Substitutions in a minibinder against poly(A) polymerase I

The target is poly(A) polymerase I.

Target sequence: MNRSLLQGGFDLVEHLIGHGIGAIIAGGCARDLFFGVTPKDIDIICAGTDPETVSRALDEGGFTYEKFPKYHTGSDSDRLQGVWKIAGSEIDVILYETDCVSEAIQKFDYNLNQFALVGIQRGIEGASIRFMGAKHWSNLVRLREDARGSRAEKMEAKWLDLIAKAPMVNGRYVDQREVADVVS

Starting binder sequence: MSEEISEEQRRKLKRYSALLDVFELDPEATEEQKEIYRKARAAVEELNAEEALKYIKQLEEKGVVKRRKRLR

Computed backbone of the complex, before any changes:
């Protein structure tokens, strides 16, 4: 895992929170880290604000981005208010139509994606990866009716790959892991 | 209710609320830290930025947050 990319993600989350925007690293990148797979990019999930406030916060931080308002990212268009793809990095900022980040995570399409990085204020050395879902990831659960077809096939394949890599202690799955243990 | 406080205080309260939303997800909180946290949330709900910051600083001092940046 590239520590520089992860640190960039932590810094951006803190920047967004400093502008009153709920923000957390969650989803596929947090999932991949939990299973010891190197993520290619970082998704920052945002909530509790409007798209104009997100854009303003990014502008004030000196970020350049490509904005995709209210989008057809497939099945997600009915719950997202926008996506900002940060130029020069592998970081996406994704605004949900929810009051807080925990509600946004509850709207993910599969339980397998309901991982988040918590405790980022303690830095990479003190942060953890936590599973936030109500239904345990040891079974793949589809949480949205519209997550079907090729998406479902991809998620089943992903789950089979990741479950073989699942962290265990004494024959039991663990549900939390230190970020420092899975980055180089 | 927002028209009864300054723009500066409204911005601070938004920052504190966003921060508390994330702190609430941290599983390493002790019962003492959870109590400080409930007080910080109550202060935000009462639009009391000064009191909210007081409790957020207590969370920083008790190891929920390592000191990396100060809140403005």
């Amino acid at each position: 895992m590239n520590r520089s990319l992860l640190q960039g993600g932590f810094d951006l989350v803190e920047h967004l929170i400093g502008h009153g925007i709920g923000a957390i690293i969650a989803g596929g990148c947090a999932r991949d880290l939990f299973f010891g797979v190197t993520p290619k990019d970082i998704d920052i999930i945002c909530a509790g604000t409007d798209p104009e406030t997100v854009s303003r916060a990014l502008d004030e931080g000196g970020f350049t981005y490509e904005k995709f308002p209210k989008y057809h990212t497939g099945s997600d268009s009915d719950r997202l208010q926008g996506v900002w793809k940060i130029a020069g990095s592998e970081i996406d900022v994704i605004l949900y139509e929810t009051d807080c980040v925990s509600e946004a995570i509850q709207k993910f399409d599969y339980n397998l994606n309901q991982f988040a990085l918590v405790g980022i204020q303690r830095g990479i050395e003190g942060a953890s990866i936590r599973f936030m879902g109500a239904k345990h990831w040891s079974n793949l659960v589809r949480l949205r009716e519209d997550a079907r077809g090729s998406r479902a096939e991809k998620m089943e394949a992903k789950w089979l790959d990741l479950i073989a890599k699942a962290p265990m202690v004494n024959g039991r799955y663990v549900d939390q892991r230190e970020v420092a243990d899975v980055v180089s | 209710m927002s028209e009864e406080i300054s723009e500066e205080q409204r911005r601070k309260l938004k920052r504190y609320s966003a921060l508390l939303d994330v702190f609430e997800l941290d599983p390493e909180a002790t019962e003492e830290q959870k109590e400080i946290y409930r007080k910080a949330r109550a202060a935000v709900e009462e639009l009391n930025a000064e009191e909210a910051l007081k409790y957020i600083k207590q969370l920083e001092e008790k190891g929920v947050v390592k000191r990396r940046k100060r809140l403005r």

All structures and outcomes described here are computed predictions, not measurements, and real binding may differ.

The first mutant carries D26W, at the end of binder helix 1, where the aspartate forms a salt bridge with target R122. Predicted binding drops sharply relative to the starting design, which remains the running best. The model cannot place the mutant reliably on the target. Losing the charge pair and adding a bulky ring probably both contribute.

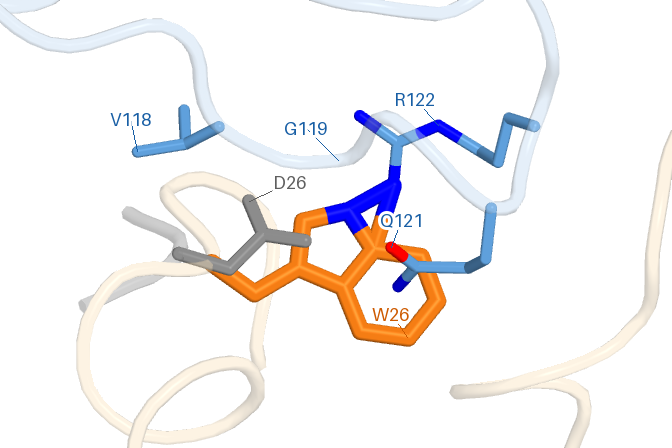
D26W, with the old side chain in gray, the new one in orange, and target V118, G119, Q121 and R122 in blue. Only one of the repeated predictions is pictured each time, with dashes for its possible hydrogen bonds; some don't hold up in repeat predictions, and the text doesn't count them.

L25Y changes the neighboring helix 1 leucine, which rests against target M132 and makes a backbone hydrogen bond to target R130. In the prediction, the substitution appears to compromise binding. No dependable arrangement of the complex emerges, and the larger, more polar tyrosine may fit poorly beside the methionine.

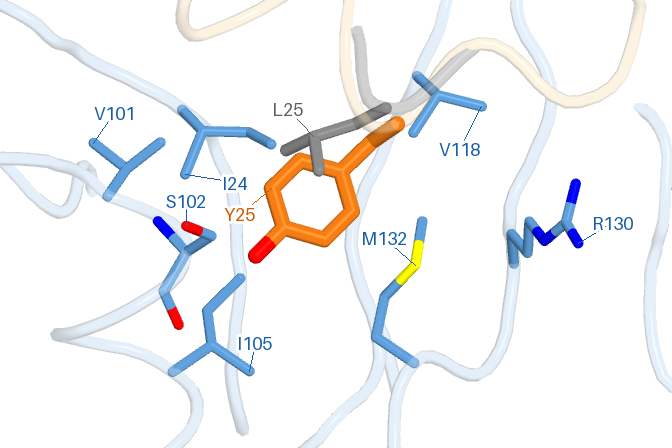
L25Y with target I24, V101, S102, I105, V118, R130 and M132.

L25F+D26L replaces both the leucine against target M132 and the aspartate paired with target R122. Computed binding is far down against the running best. The mutant's placement is uncertain and the two effects cannot be separated, although leucine, like tryptophan, cannot keep the salt bridge at position 26.

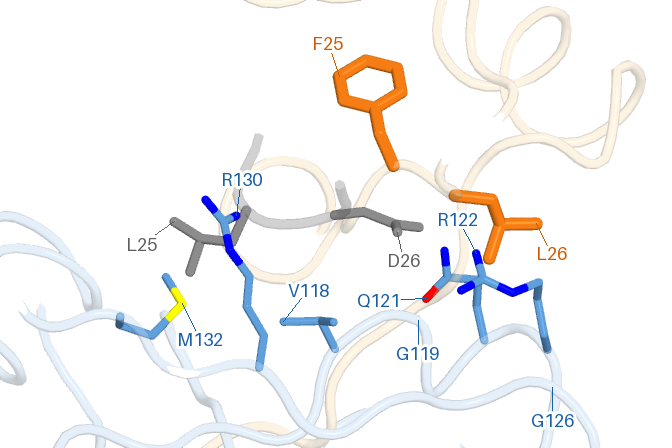
L25F+D26L laid onto the earlier design's pose, with target residues including V118, R122, R130 and M132.

A18L enlarges a helix 1 alanine that lies against target G20. The model suggests that this loosens binding relative to the running best. It offers no trustworthy view of the new contacts. Alanine against glycine lets two backbones approach closely, and leucine plausibly holds them apart.

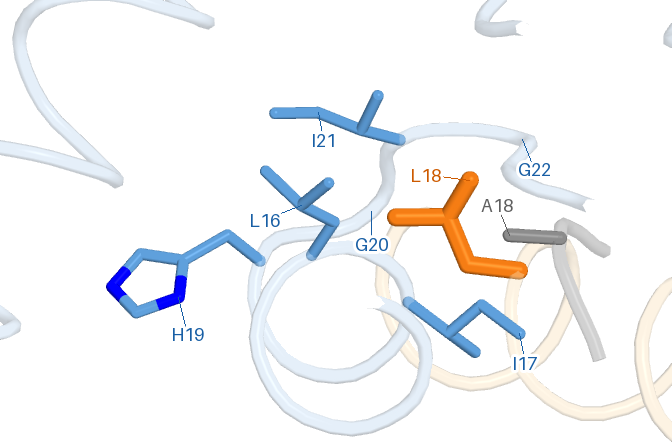
A18L laid onto the earlier design's pose, with target L16, I17, H19, G20, I21 and G22.

K14F+F23V alters two helix 1 residues: K14 grazes target G20, and F23 lies against target Q121. The predicted call is much worse. No clear binding mode is found, so the cost could come from either substitution or from both.

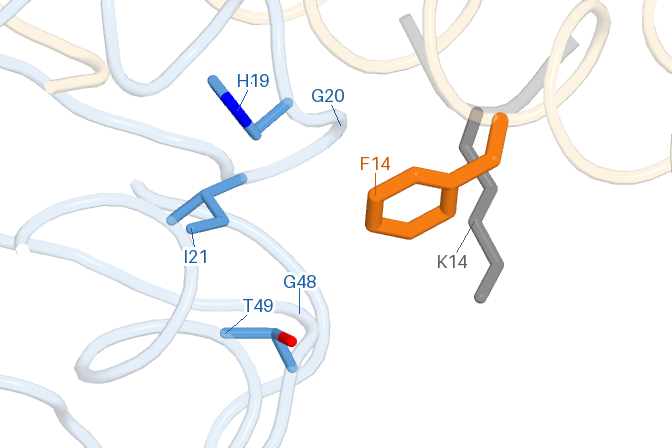
K14F, with the mutant laid onto the earlier design's pose, near target H19, G20, I21, G48 and T49.

E28W+V64Y changes a binder loop glutamate that pairs with target R122 but also sits near the like-charged target E178, along with a helix 3 valine that has no consistent target contact. The mutant's modeled grip is looser than before. Its contacts cannot be assigned with confidence. Any relief of repulsion may be outweighed by the lost salt bridge or the added aromatic bulk.

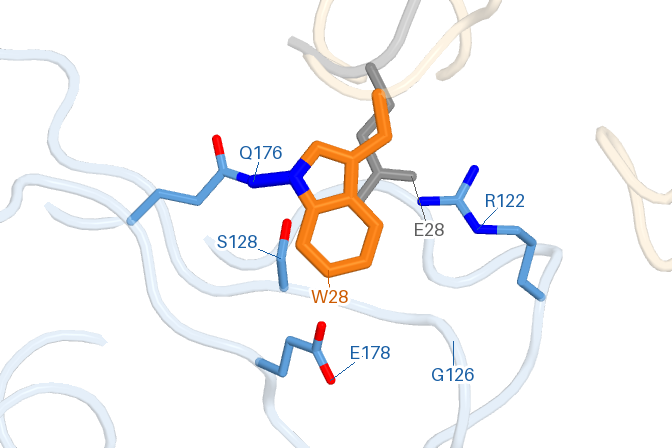
E28W with target R122, G126, S128, Q176 and E178.

R15M replaces the helix 1 arginine that leans on target G18. Binding to the target drops, according to the model. The complex is poorly defined. G18 lies at the end of a target helix, where exposed backbone carbonyls may suit a positive, hydrogen-bonding side chain better than methionine.

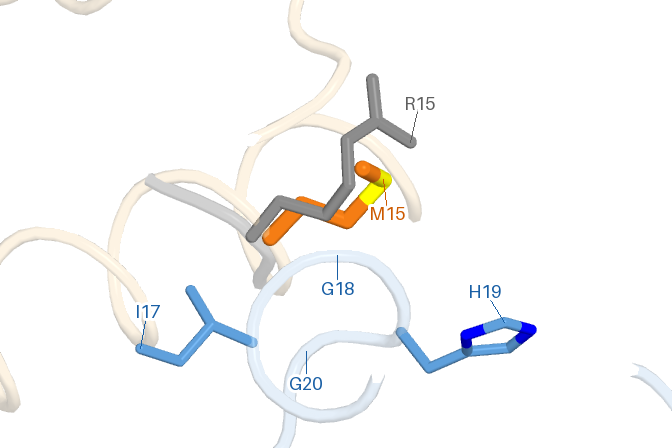
R15M laid onto the earlier design's pose, with target I17, G18, H19 and G20.

R15H+K69H changes the same arginine at target G18, together with a binder loop lysine that makes no lasting contact. As computed, the pair appears to compromise binding severely, and the starting design is still the running best. No reliable placement results. Histidine is shorter than arginine and mostly neutral, which may matter at position 15, though K69H could share responsibility.

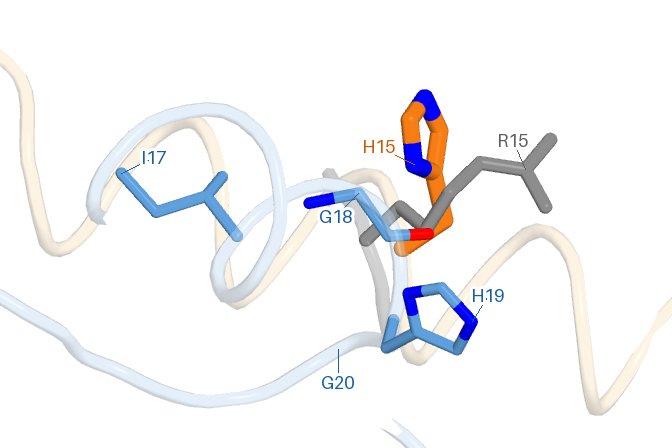
R15H, with the mutant laid onto the earlier design's pose, beside target I17, G18, H19 and G20.

F23I+R68Y replaces the helix 1 phenylalanine against target Q121 and a helix 3 arginine that brushes target Q121, R122 and G123. Predicted binding is up against the running best, and both substitutions are carried forward. I23 has no persistent target contact, Y68 only skims target E14 and Q121, and binder R15 gains contact with target G20. The effect may be indirect, through how helix 1 settles, and this mutant alone cannot assign it to either substitution.

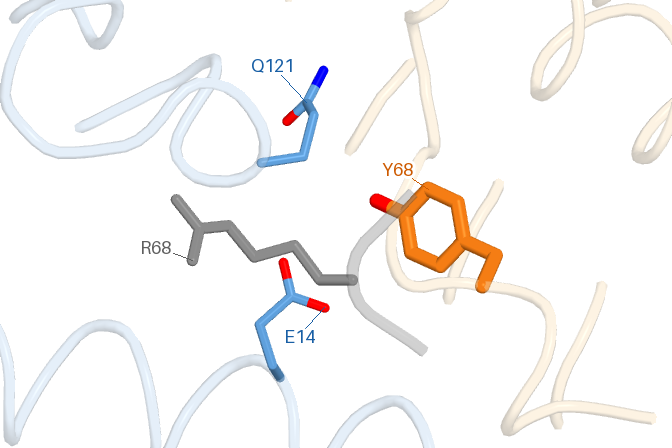
R68Y, with the old binder laid onto the new pose, near target E14 and Q121.

R15E reverses the charge of the binder arginine, which now lies along target G18, H19 and G20. The model suggests that this greatly loosens binding compared with the running best. The mutant has no well-defined position on the target. A carboxylate would probably be unwelcome near the carbonyls at the end of the target helix.

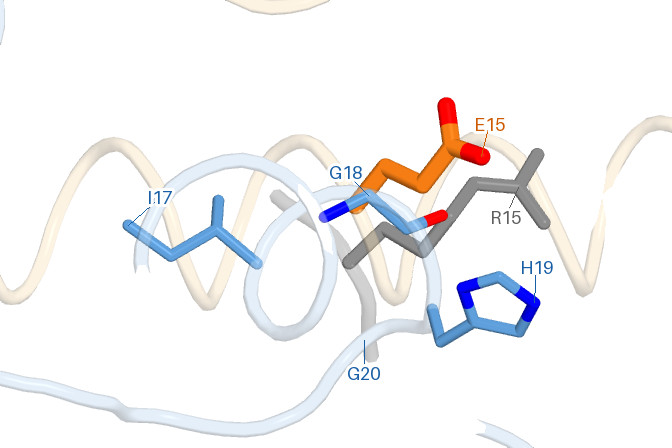
R15E with target I17, G18, H19 and G20.

L25V+E28R changes the binder leucine that contacts target S102 and M132 and has a backbone hydrogen bond to target R130, plus the loop glutamate that forms a salt bridge with target R122. The computed verdict is worse. V25 loses the leucine's contacts and only grazes R122, R28 finds no stable partner, and binder A18 gains contact with target I17. Valine may be too short for the leucine's site, and arginine may be repelled by R122, but neither effect is isolated.

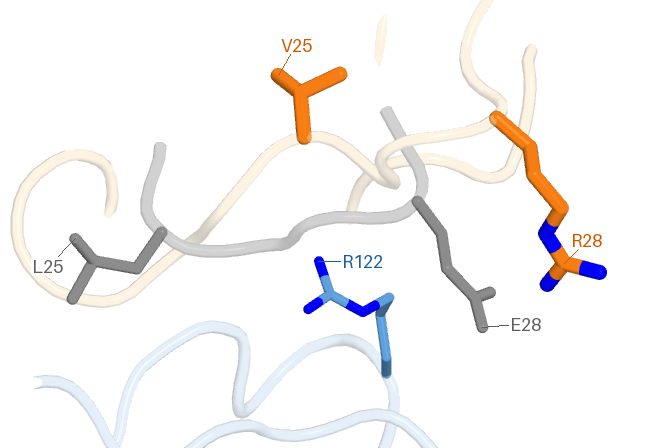
L25V+E28R, with the old binder laid onto the new pose, beside target R122.

R15L puts a branched hydrophobic residue in place of the binder arginine along target G18, H19 and G20. The mutant's predicted grip is much looser than before. The model settles on no convincing complex. As with the other replacements here, the result suggests that arginine's combination of reach and positive charge matters.

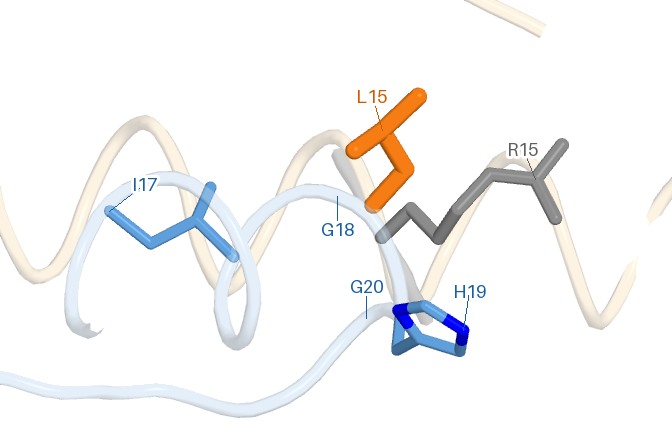
R15L with target I17, G18, H19 and G20.

L25R+L71P replaces the binder leucine at target S102, R130 and M132, and a leucine in the binder's C-terminal loop that has no regular target contact. Modeled binding falls steeply. The new contacts cannot be trusted. Arginine would bring a positive charge into a largely nonpolar site beside target R130, a likely penalty, although the proline may also contribute.

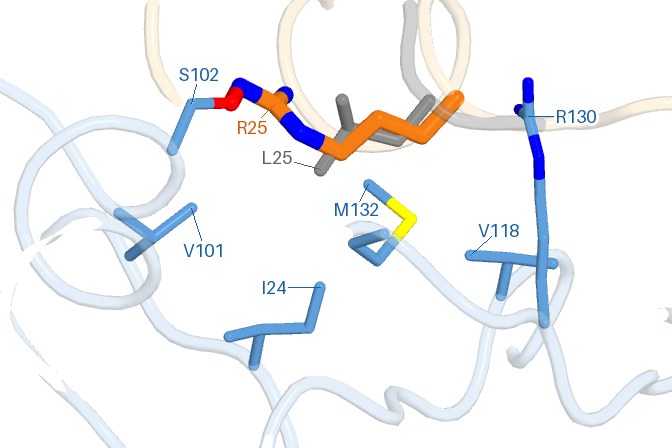
L25R with target I24, V101, S102, V118, R130 and M132.

L19Q+P27M changes a helix 1 leucine against target I17 and the loop proline just beyond that helix, which rests on target V118. In the prediction, the pair appears to boost binding, and both substitutions join the running best. Q19 keeps the I17 contact, M27 makes a backbone hydrogen bond to target R130, and the binder shifts. Binder D26 gains contact with V118 and a backbone hydrogen bond to R130, while binder K66 approaches the like charge of R130. Binder R15 loses its contact with target G20, D26 its hydrogen bond to target Q121, and E28 its salt bridge with target R122. Replacing proline frees a backbone amide and may help the loop lie along the target strand, but a contribution from L19Q cannot be excluded.

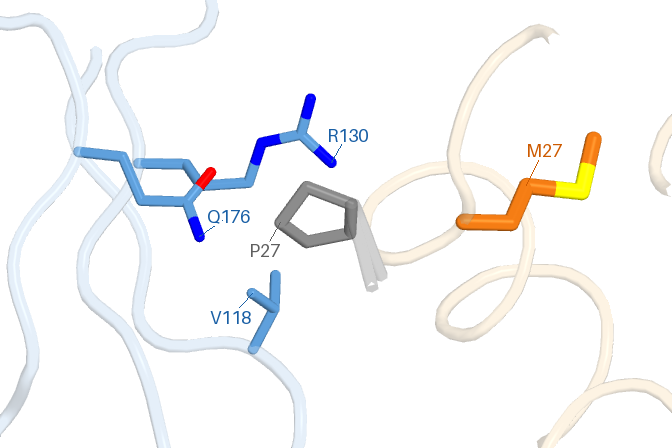
P27M with target V118, R130 and Q176.

K14E+A18T alters the helix 1 lysine that skims target G20 and the alanine now seated against target I17 and G20. Expected binding is far down against the running best. No credible docking is obtained. Branched threonine may crowd the close approach at position 18, as proposed for leucine, though the charge reversal at position 14 could also be costly.

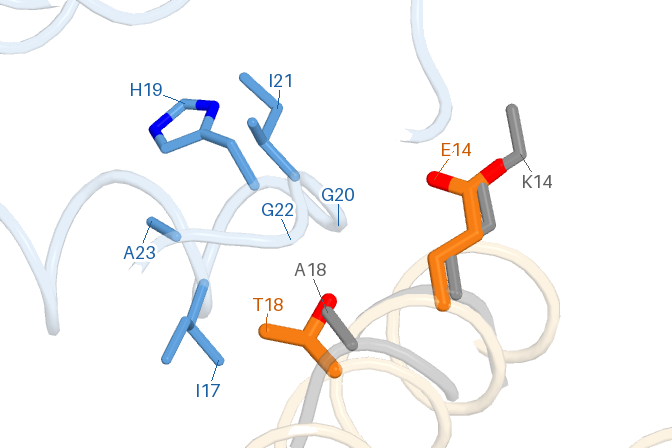
K14E+A18T laid onto the earlier design's pose, with target I17, H19, G20, I21, G22 and A23.

R67W replaces a helix 3 arginine in glancing contact with target E125 and G126. The modeled complex suggests that this markedly loosens binding relative to the running best. W67 lies against target Q176 and the binder moves. Binder R70 loses a salt bridge with target E178, and binder K66 is no longer close to target R130. The new aromatic contact seems to come at the price of a poorer overall placement.

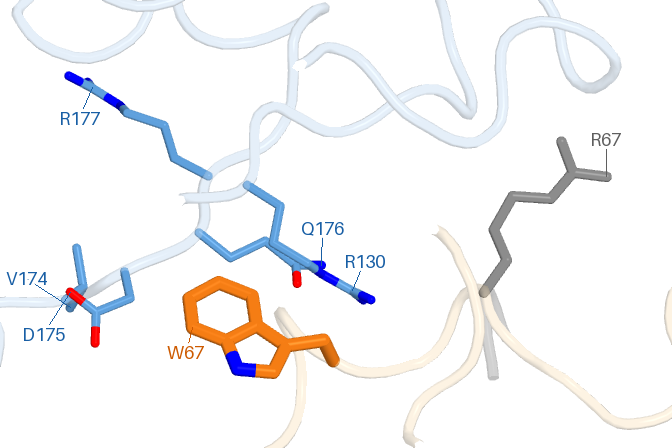
R67W, with the old binder laid onto the new pose, near target R130, V174, D175, Q176 and R177.

K14Y+E60T changes two peripheral binder residues: K14 in helix 1 brushes target G20, and E60 in helix 3 brushes target Q121. The model's call is worse. Both new side chains keep those light contacts. Binder E28 gains a salt bridge with target R130 and binder K66 leaves that arginine's vicinity, while the pairing of binder R70 with target E178 is again lost. That loss may matter, but these mixed changes do not clearly explain the result.

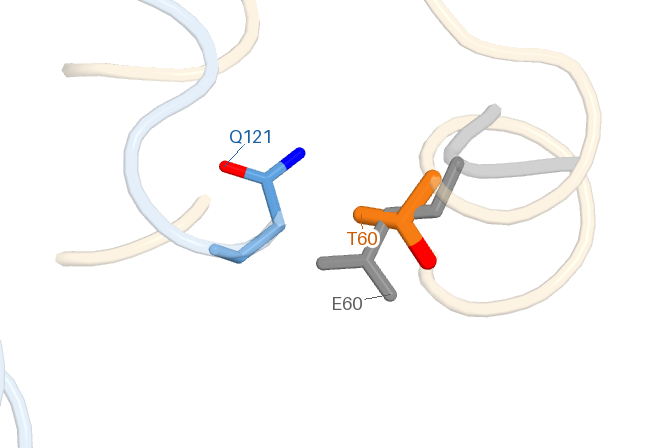
E60T with target Q121.

Y68R restores the starting arginine in helix 3, where the tyrosine now has no sustained target contact. The mutant's predicted grip is tighter than before, and it becomes the running best. R68 has no sustained contact either, but binder K66 no longer sits near target R130, so reduced repulsion may help indirectly. The result also hints that F23I supplied the gain in F23I+R68Y, although the background has since changed.

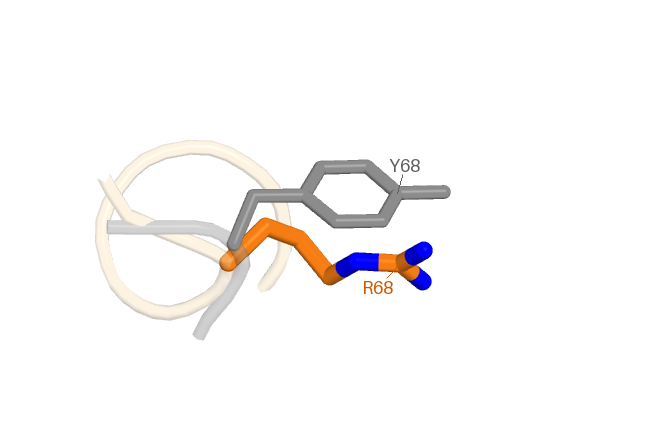
Close-up of Y68R, with no target residue near enough to be drawn.

The best design of the series carries L19Q+F23I+P27M. It ranks far above the starting design in predicted binding, and its interface is modeled with confidence.

Final binder sequence: MSEEISEEQRRKLKRYSAQLDVIELDMEATEEQKEIYRKARAAVEELNAEEALKYIKQLEEKGVVKRRKRLR

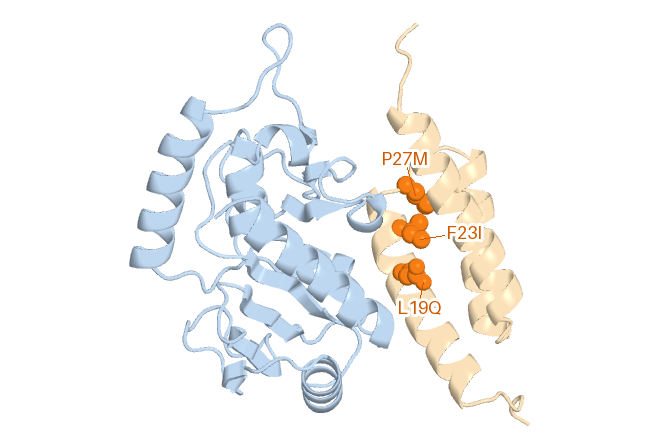
The whole final complex, with the target in pale blue, the binder in pale orange, and side chains that differ from the start as orange spheres.

The predictions favor a binder whose first helix spans two patches of this target. At the patch formed by target I17, G18 and G20, they favor a long, positive arginine at binder position 15 and a small alanine at position 18. Position 19 contacts I17 as either leucine or glutamine. At the other patch, they favor a medium-sized aliphatic leucine at position 25, against target S102 and M132, and an acidic aspartate at position 26, against target V118 and paired with target R122. Both positions make backbone hydrogen bonds to target R130, and binder V64 adds a nonpolar contact with R122 from helix 3. The best design also has isoleucine at position 23 and methionine instead of proline at position 27, though neither is among its main contacts and neither is tested alone.

The predictions disfavor hydrophobic or acidic replacements for binder R15, tyrosine at positions 25 and 68, and tryptophan at positions 26 and 67. They also argue against enlarging A18. Less directly, since the evidence comes from paired substitutions, they discourage phenylalanine, valine or arginine in place of L25, and replacing the acidic E28 with a bulky or positive residue.